A histidine sits at the end of a helix in the target, a phage protein from Thauera. Lysines and alanines line the helix leading up to it, and a loop carrying a valine and a proline follows. The binder is a helical miniprotein of 80 residues that lays its first two helices across this patch.

Target sequence: MNRRRLRARPTIADMAKAFGCVDAMLDKLSQGWIHEIQGQPVFKNPADETWYDIPAALAGWIDLWQRIATKRSLDIDLKPLAKLAAKLNHGVPLQPAEVAACIEIVTACKRAYRRMDVYEIGSLVRTQLIANEVELHGLTGVEA

Starting binder sequence: ELSKEEYRERVREALERDKEMVEEDLREAAENGDRGALLRVYRRSDGVTNEYLKLEEDPVIREILEKNKKEIEELYKKYA

Predicted structure:
């Protein structure tokens, strides 16, 4: 089944786990390791043995952190992560400096996260889940 | 570290292969009579390419992306 042509919906419900996952993912990319299944770049998080679609996971991260940065007026530029995801979606090779820039962005996100409370984070994650559900159902499933 | 010209050639090769995969997905959707899937394949491809174009500054790579985008649009029209 070609799941990469249908919108994947990664969920970031546990931020500490999500940071661990994206750290491990970027570490592998920095080493030049890209594992592919049917042309899709994927990553197995050793902490939970779960496979992640790398571009989809990055897109979910970007969506969440763009909302956080906008709401809190944070000076965090997510464009390097978006470019990394776009390159991975096209099978274009990554340059080491690009991955390093993304690692620095995740570090900035961790600093901002440490200043946020659980209620604020939960509200933003819930908004992301609702938006993903509307996209999945509101365009194709509403008219049963 | 690749030279700029070597990197551009790798990008060209990768985008050609990506286009081939997109066409295969378009053909599969058309064979199934699934017009919703046909549109979704095209929109996903076009959207991802537009995001790359927003962020790419190398004029040679931008030209390759624009050419690829136009070719995929023509493929969508062919199967739609």

Every structure and binding effect described here is a computed prediction, with no measurement behind it. Each mutant carries one replacement and is compared with the parent, meaning the best design up to that point.

## Mutant 1: Tyr52Phe

Tyr52, on the binder's second helix, rests against the target's Ala86, Lys87, His90 and Val92. With phenylalanine in its place, the binder is predicted to bind more weakly, and the parent stays. The mutant cannot be placed reliably on the target. Only the hydroxyl is missing, which suggests that it matters, although the parent shows no hydrogen bond from it to the target.

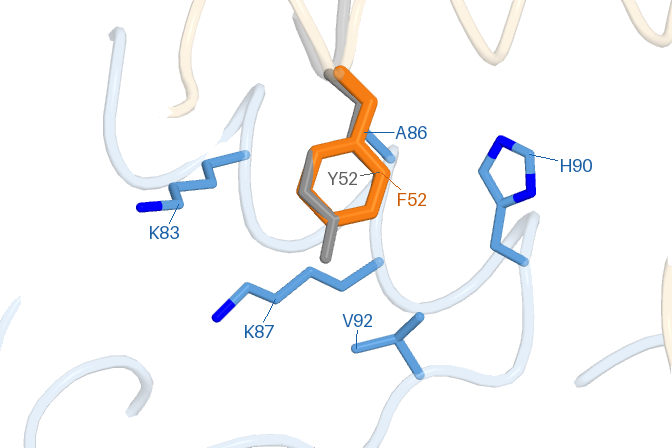
Tyr52Phe beside target Ala86, Lys87, His90 and Val92, with the old side chain in gray, the new one in orange and target residues in blue. Only one of the repeated predictions is pictured each time, with dashes for its possible hydrogen bonds; only those that persist from model to model count as bonds in the text.

## Mutant 2: Tyr52Trp

Tryptophan puts a larger ring system where binder Tyr52 spans the target's helix end and loop. This is predicted to destabilize the complex, and it is not kept. No dependable binding arrangement emerges. The indole may fit poorly in a space that suits a single ring, so aromatic character alone seems insufficient.

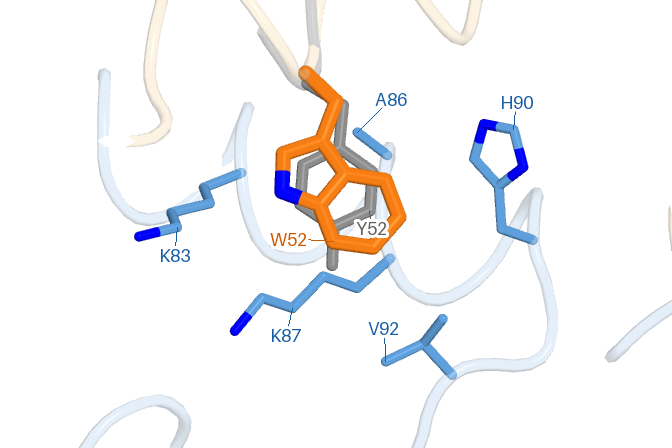
Tyr52Trp among target Lys83, Ala86, Lys87, His90 and Val92.

## Mutant 3: Tyr7Lys

On the binder's first helix, Tyr7 hydrogen bonds to target Lys87 and the backbone of Pro93, and lies against Pro93 and Gln95. The lysine mutant is predicted to bind more weakly and is dropped. Its position on the target is uncertain. Lysine has no flat face to set against a proline, and it would probably bring positive charge close to Lys87.

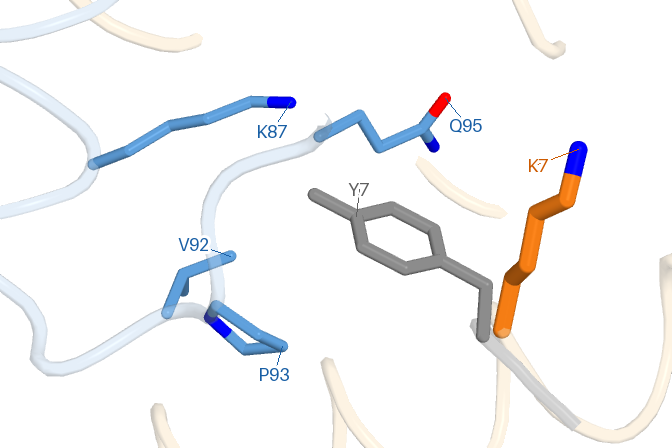
Tyr7Lys, overlaid on the parent's pose, with target Lys87, Val92, Pro93 and Gln95.

## Mutant 4: Leu15Phe

Binder Leu15, further along the first helix, touches target His90 and Val92. Exchanging it for phenylalanine is predicted to destabilize the complex, so leucine remains. The mutant's binding geometry is unresolved. Both side chains are hydrophobic, which points to shape as the likely problem: a rigid ring may not fit where a compact branch does.

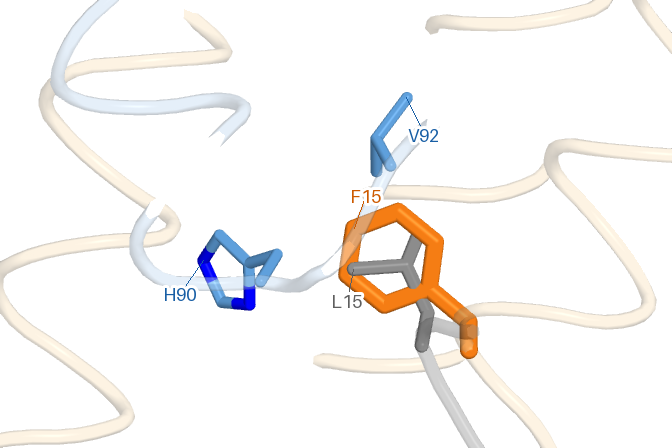
Leu15Phe next to target His90 and Val92.

## Mutant 5: Leu55Val

Near the end of the binder's second helix, Leu55 lies along target Lys79, Ala82 and Lys83, and its backbone hydrogen bonds to Lys83. Valine leaves predicted binding about the same, and the parent is retained. The shorter side chain touches only Lys83. A modest nonpolar contact with that lysine's hydrocarbon stem appears to be enough here.

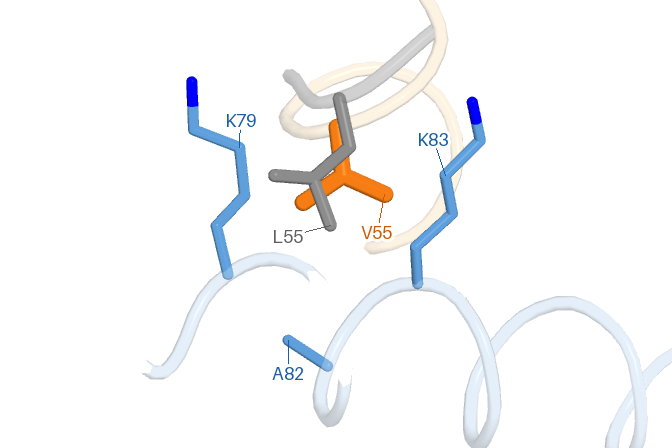
Leu55Val alongside target Lys79, Ala82 and Lys83.

## Mutant 6: Asp18His

Asp18, on the binder's first helix, forms a hydrogen bond with target His90. With histidine here, the binder is predicted to bind much more tightly, and this mutant becomes the parent. His18 rests against His90, and the hydrogen bond is gone. A mostly neutral ring may cover the target's imidazole better than a carboxylate, which is costly to draw out of water.

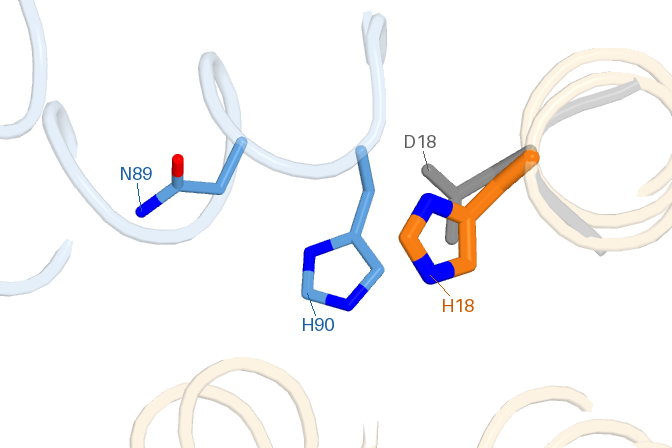
Asp18His near target Asn89 and His90.

## Mutant 7: Tyr52Lys

In the parent that carries His18, binder Tyr52 still meets target Ala86, Lys87, His90 and Val92. A lysine in this position is predicted to destabilize the complex severely and is discarded. The model finds no trustworthy placement for it. A flexible chain probably cannot reproduce the ring's broad contact, and its charge may be unwelcome beside Lys87.

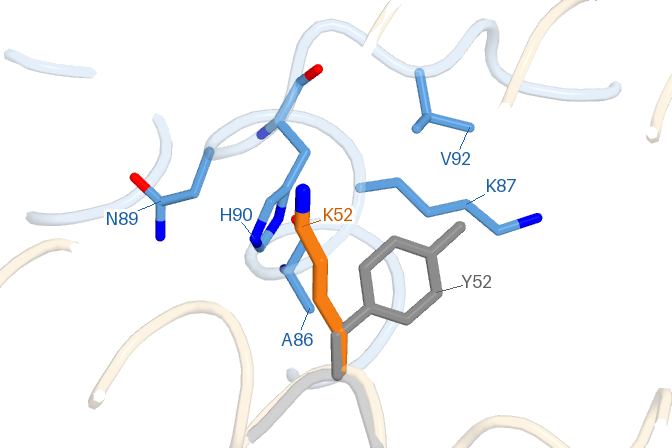
Tyr52Lys, overlaid on the parent's pose, with target Ala86, Lys87, Asn89, His90 and Val92.

## Mutant 8: Leu15Met

Methionine replaces binder Leu15, whose steady contact in this parent is target His90. The mutant is predicted to bind far more weakly, and leucine is kept. Met15 still touches His90, but a contact between binder Met21 and target Gly39 disappears. The local contacts do not explain so large a loss. Together with the phenylalanine result, it hints that leucine's particular shape helps seat the first helix.

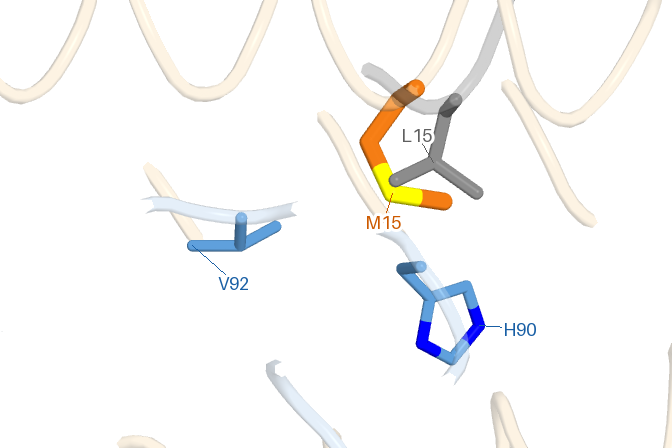
Leu15Met with target His90 and Val92.

## Mutant 9: Glu56Thr

Glu56, in the loop after the binder's second helix, forms a salt bridge with target Lys83. Changing it to threonine is predicted to destabilize the complex greatly, so the parent stands. Thr56 makes no lasting contact with the target. Being short and uncharged, it presumably has no way to take over the pairing with the lysine.

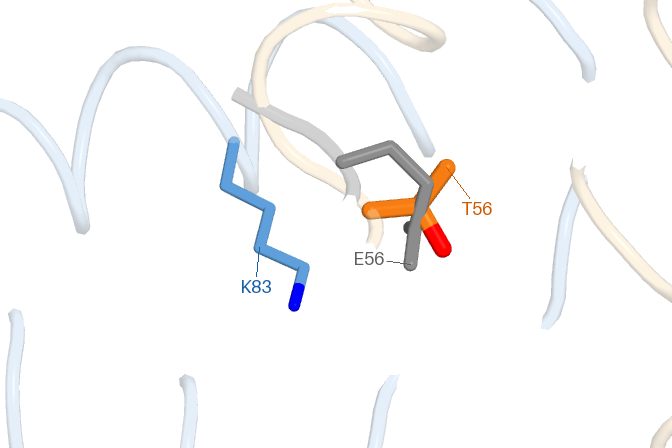
Glu56Thr opposite target Lys83.

## Mutant 10: Met21Glu

Binder Met21 extends from the first helix to Gly39, in a target loop apart from the one that follows His90. With glutamate there, the binder is predicted to bind much more weakly, and the replacement is set aside. Glu21 has no persistent target partner. Glycine exposes bare backbone, which a nonpolar methionine can lie against, whereas a carboxylate likely prefers to stay in water.

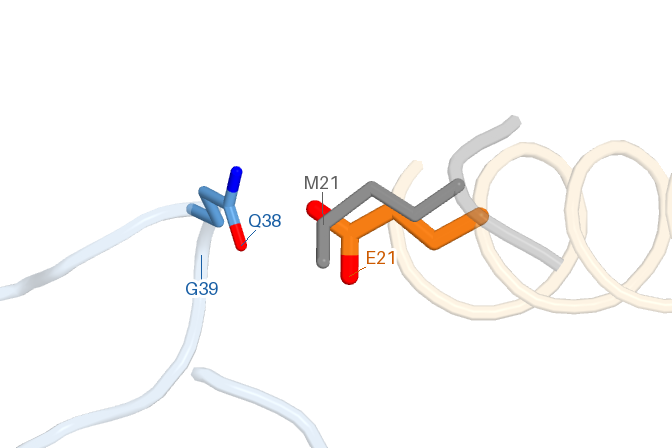
Met21Glu near target Gln38 and Gly39.

## Mutant 11: Leu55Glu

This replacement puts an acid where binder Leu55 touches target Lys79, Ala82 and Lys83. It is predicted to destabilize the complex sharply and is not carried forward. Glu55 touches both lysines and makes a backbone hydrogen bond to Lys83, but it loses Ala82 and forms no salt bridge. Valine also loses Ala82, with little effect in the starting design, so the likelier cause is an unpaired charge against the lysines' nonpolar stems.

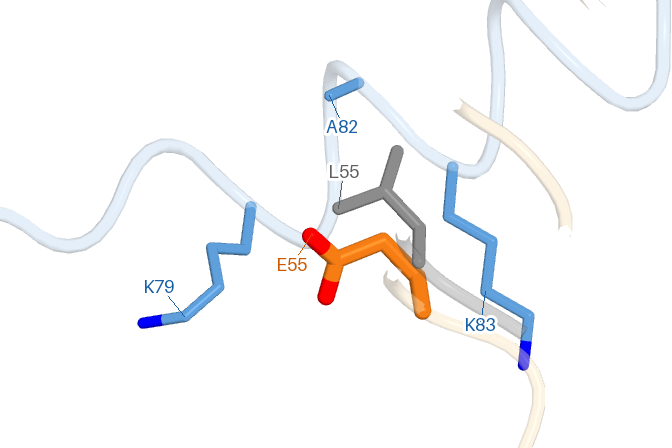
Leu55Glu against target Lys79, Ala82 and Lys83.

## Mutant 12: Glu56Tyr

Tyrosine takes the place of binder Glu56, the salt bridge partner of target Lys83. Much weaker binding is predicted, and glutamate stays. The mutant lacks a well-defined position on the target. An aromatic ring can sometimes pair with a lysine's charge, but here it does not seem to substitute for a carboxylate.

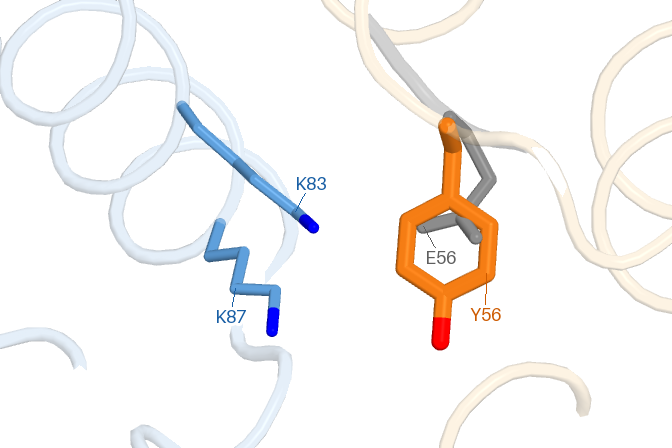
Glu56Tyr near target Lys83 and Lys87.

## Mutant 13: Glu56Ala

Alanine trims binder Glu56 to a methyl group, removing the acid that meets target Lys83. This mutant is predicted to bind far more weakly and is dropped. How it would sit on the target is unclear. Small, polar and aromatic replacements all fare badly here, so the missing negative charge is the simplest common explanation.

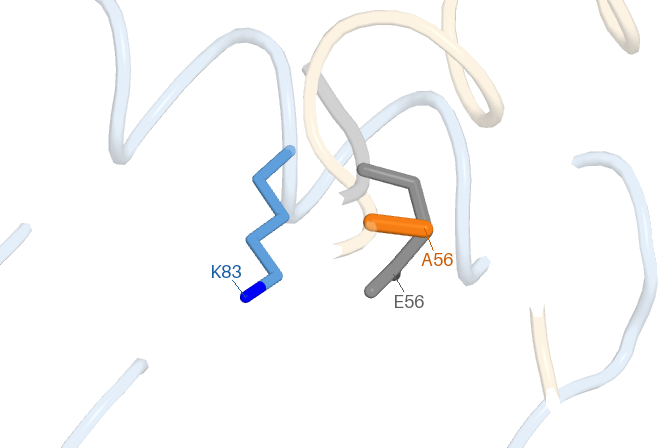
Glu56Ala facing target Lys83.

## Mutant 14: Tyr52Glu

Here glutamate replaces the binder tyrosine that touches target Ala86, Lys87, His90 and Val92. The change is predicted to destabilize the complex heavily, leaving the parent in place. No reliable model of the bound mutant results. Although Lys87 offers an opposite charge, that apparently cannot make up for losing the ring over Ala86 and Val92.

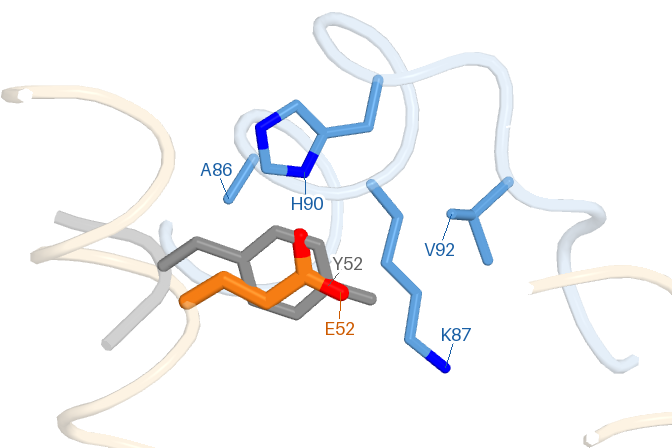
Tyr52Glu among target Ala86, Lys87, His90 and Val92.

## Mutant 15: Val48Arg

Val48, a turn before Tyr52 on the binder's second helix, contacts target Asn89 and His90. The arginine mutant is predicted to bind more tightly and becomes the parent, now carrying both His18 and Arg48. Arg48 lies against Asn89 alone, with no salt bridge. Elsewhere, binder Leu15 regains target Val92, while binder Arg10 loses a contact with target Pro93. A long side chain with a polar tip may suit Asn89 better than valine, though the gain could also come from the first helix settling differently.

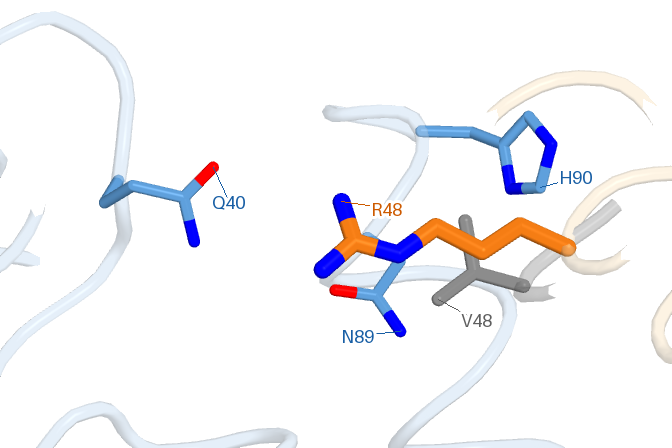
Val48Arg with target Gln40, Asn89 and His90.

## Mutant 16: Tyr52Ser

Serine keeps a hydroxyl but removes the ring with which binder Tyr52 covers target Ala86, Lys87, His90 and Val92. The mutant is predicted to bind much more weakly and is not retained. Its bound arrangement remains uncertain. Serine is probably too short to fill the space, and with the earlier replacements this suggests that the site favors tyrosine's ring and hydroxyl together.

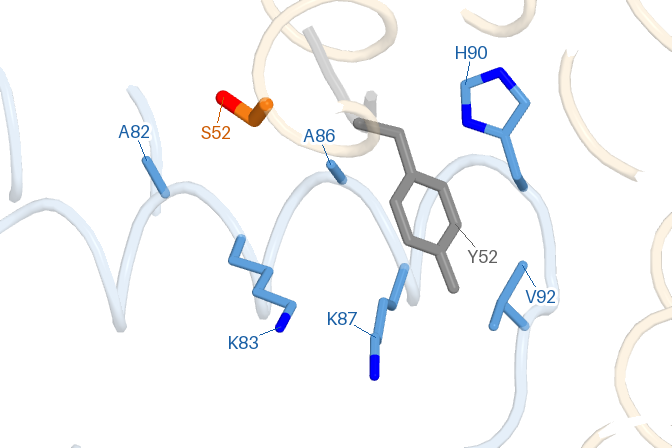
Tyr52Ser near target Lys83, Ala86, Lys87, His90 and Val92.

## Mutant 17: Gly47Phe

Gly47, on the binder's second helix, has no steady contact with the target. Adding a phenylalanine side chain makes little difference to predicted binding, and glycine is kept. Phe47 reaches Val142, Glu143 and Ala144 at the target's C-terminus. Meanwhile binder Met21 leaves target Gly39, and a hydrogen bond from binder Thr49 to target His90 is lost. The gains and losses may cancel, and a chain end may be too mobile to offer much support.

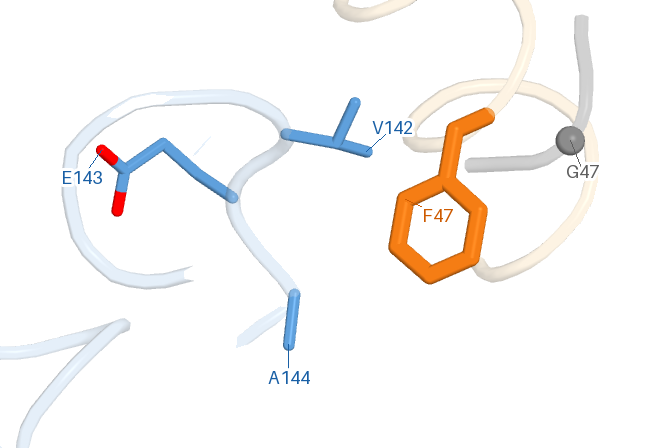
Gly47Phe beside target Val142, Glu143 and Ala144.

## Mutant 18: Arg48Tyr

Tyrosine replaces binder Arg48, which rests against target Asn89. The complex is predicted to be about as stable as before, so arginine stays. The binder shifts, and Tyr48 hydrogen bonds to the backbone of target Pro55 and Ala56 while touching Pro55, Ala85, Ala86 and Asn89. Binder His18 gains a hydrogen bond to target His90, and binder Arg44 gains a salt bridge to target Asp53 and a hydrogen bond to Asn89. In exchange, binder Val11 and Leu15 leave target Val92, and binder Tyr52 leaves His90. The new polar contacts seem only to offset the lost packing.

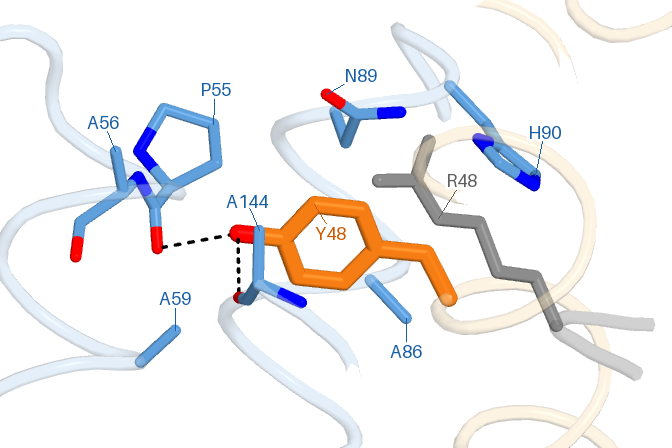
Arg48Tyr among target Pro55, Ala56, Ala86, Asn89 and His90.

## The resulting design

The best design overall carries Asp18His and Val48Arg. It is predicted to bind much more tightly than the starting binder, and its interface is modelled with confidence.

Final binder sequence: ELSKEEYRERVREALERHKEMVEEDLREAAENGDRGALLRVYRRSDGRTNEYLKLEEDPVIREILEKNKKEIEELYKKYA

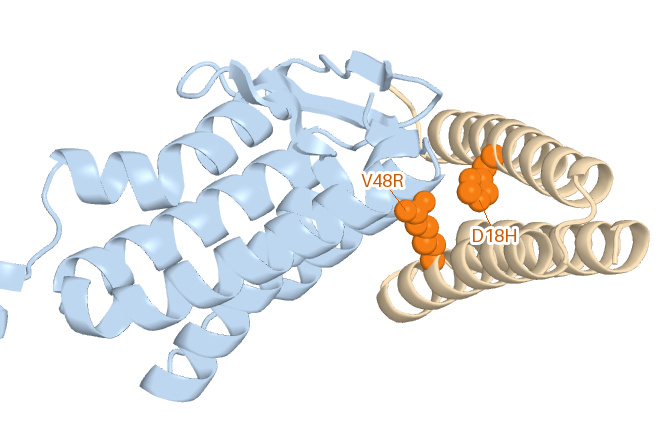
The whole final complex, with the target in pale blue, the binder in pale orange and the side chains that differ from the start as orange spheres.

## What this target wants

The predictions favor a binder that surrounds target His90 and Val92 with closely fitted, mostly uncharged side chains. Binder Tyr52 is central, and none of the replacements tried matches it. Leucine is preferred to phenylalanine or methionine at binder position 15, and histidine to aspartate at 18. Binder Val11 and Ala14 also cover Val92, and Thr49 hydrogen bonds to His90, though these positions are untested.

Around that center, the predictions favor binder Tyr7 against target Lys87 and Pro93, Met21 against target Gly39, and Glu56 paired with target Lys83. Binder position 55 appears to need a nonpolar side chain, with valine doing about as well as leucine in the starting design. Position 48 suits a long side chain with a polar tip beside target Asn89, either arginine or, in a shifted pose, tyrosine.

The modelled results argue against adding acids simply because the target displays lysines, since glutamate fares badly at binder positions 52 and 55 while it is favored at 56. They also argue against added bulk at 15 and 52, and show no benefit from new contacts that come at the expense of those around target His90 and Val92.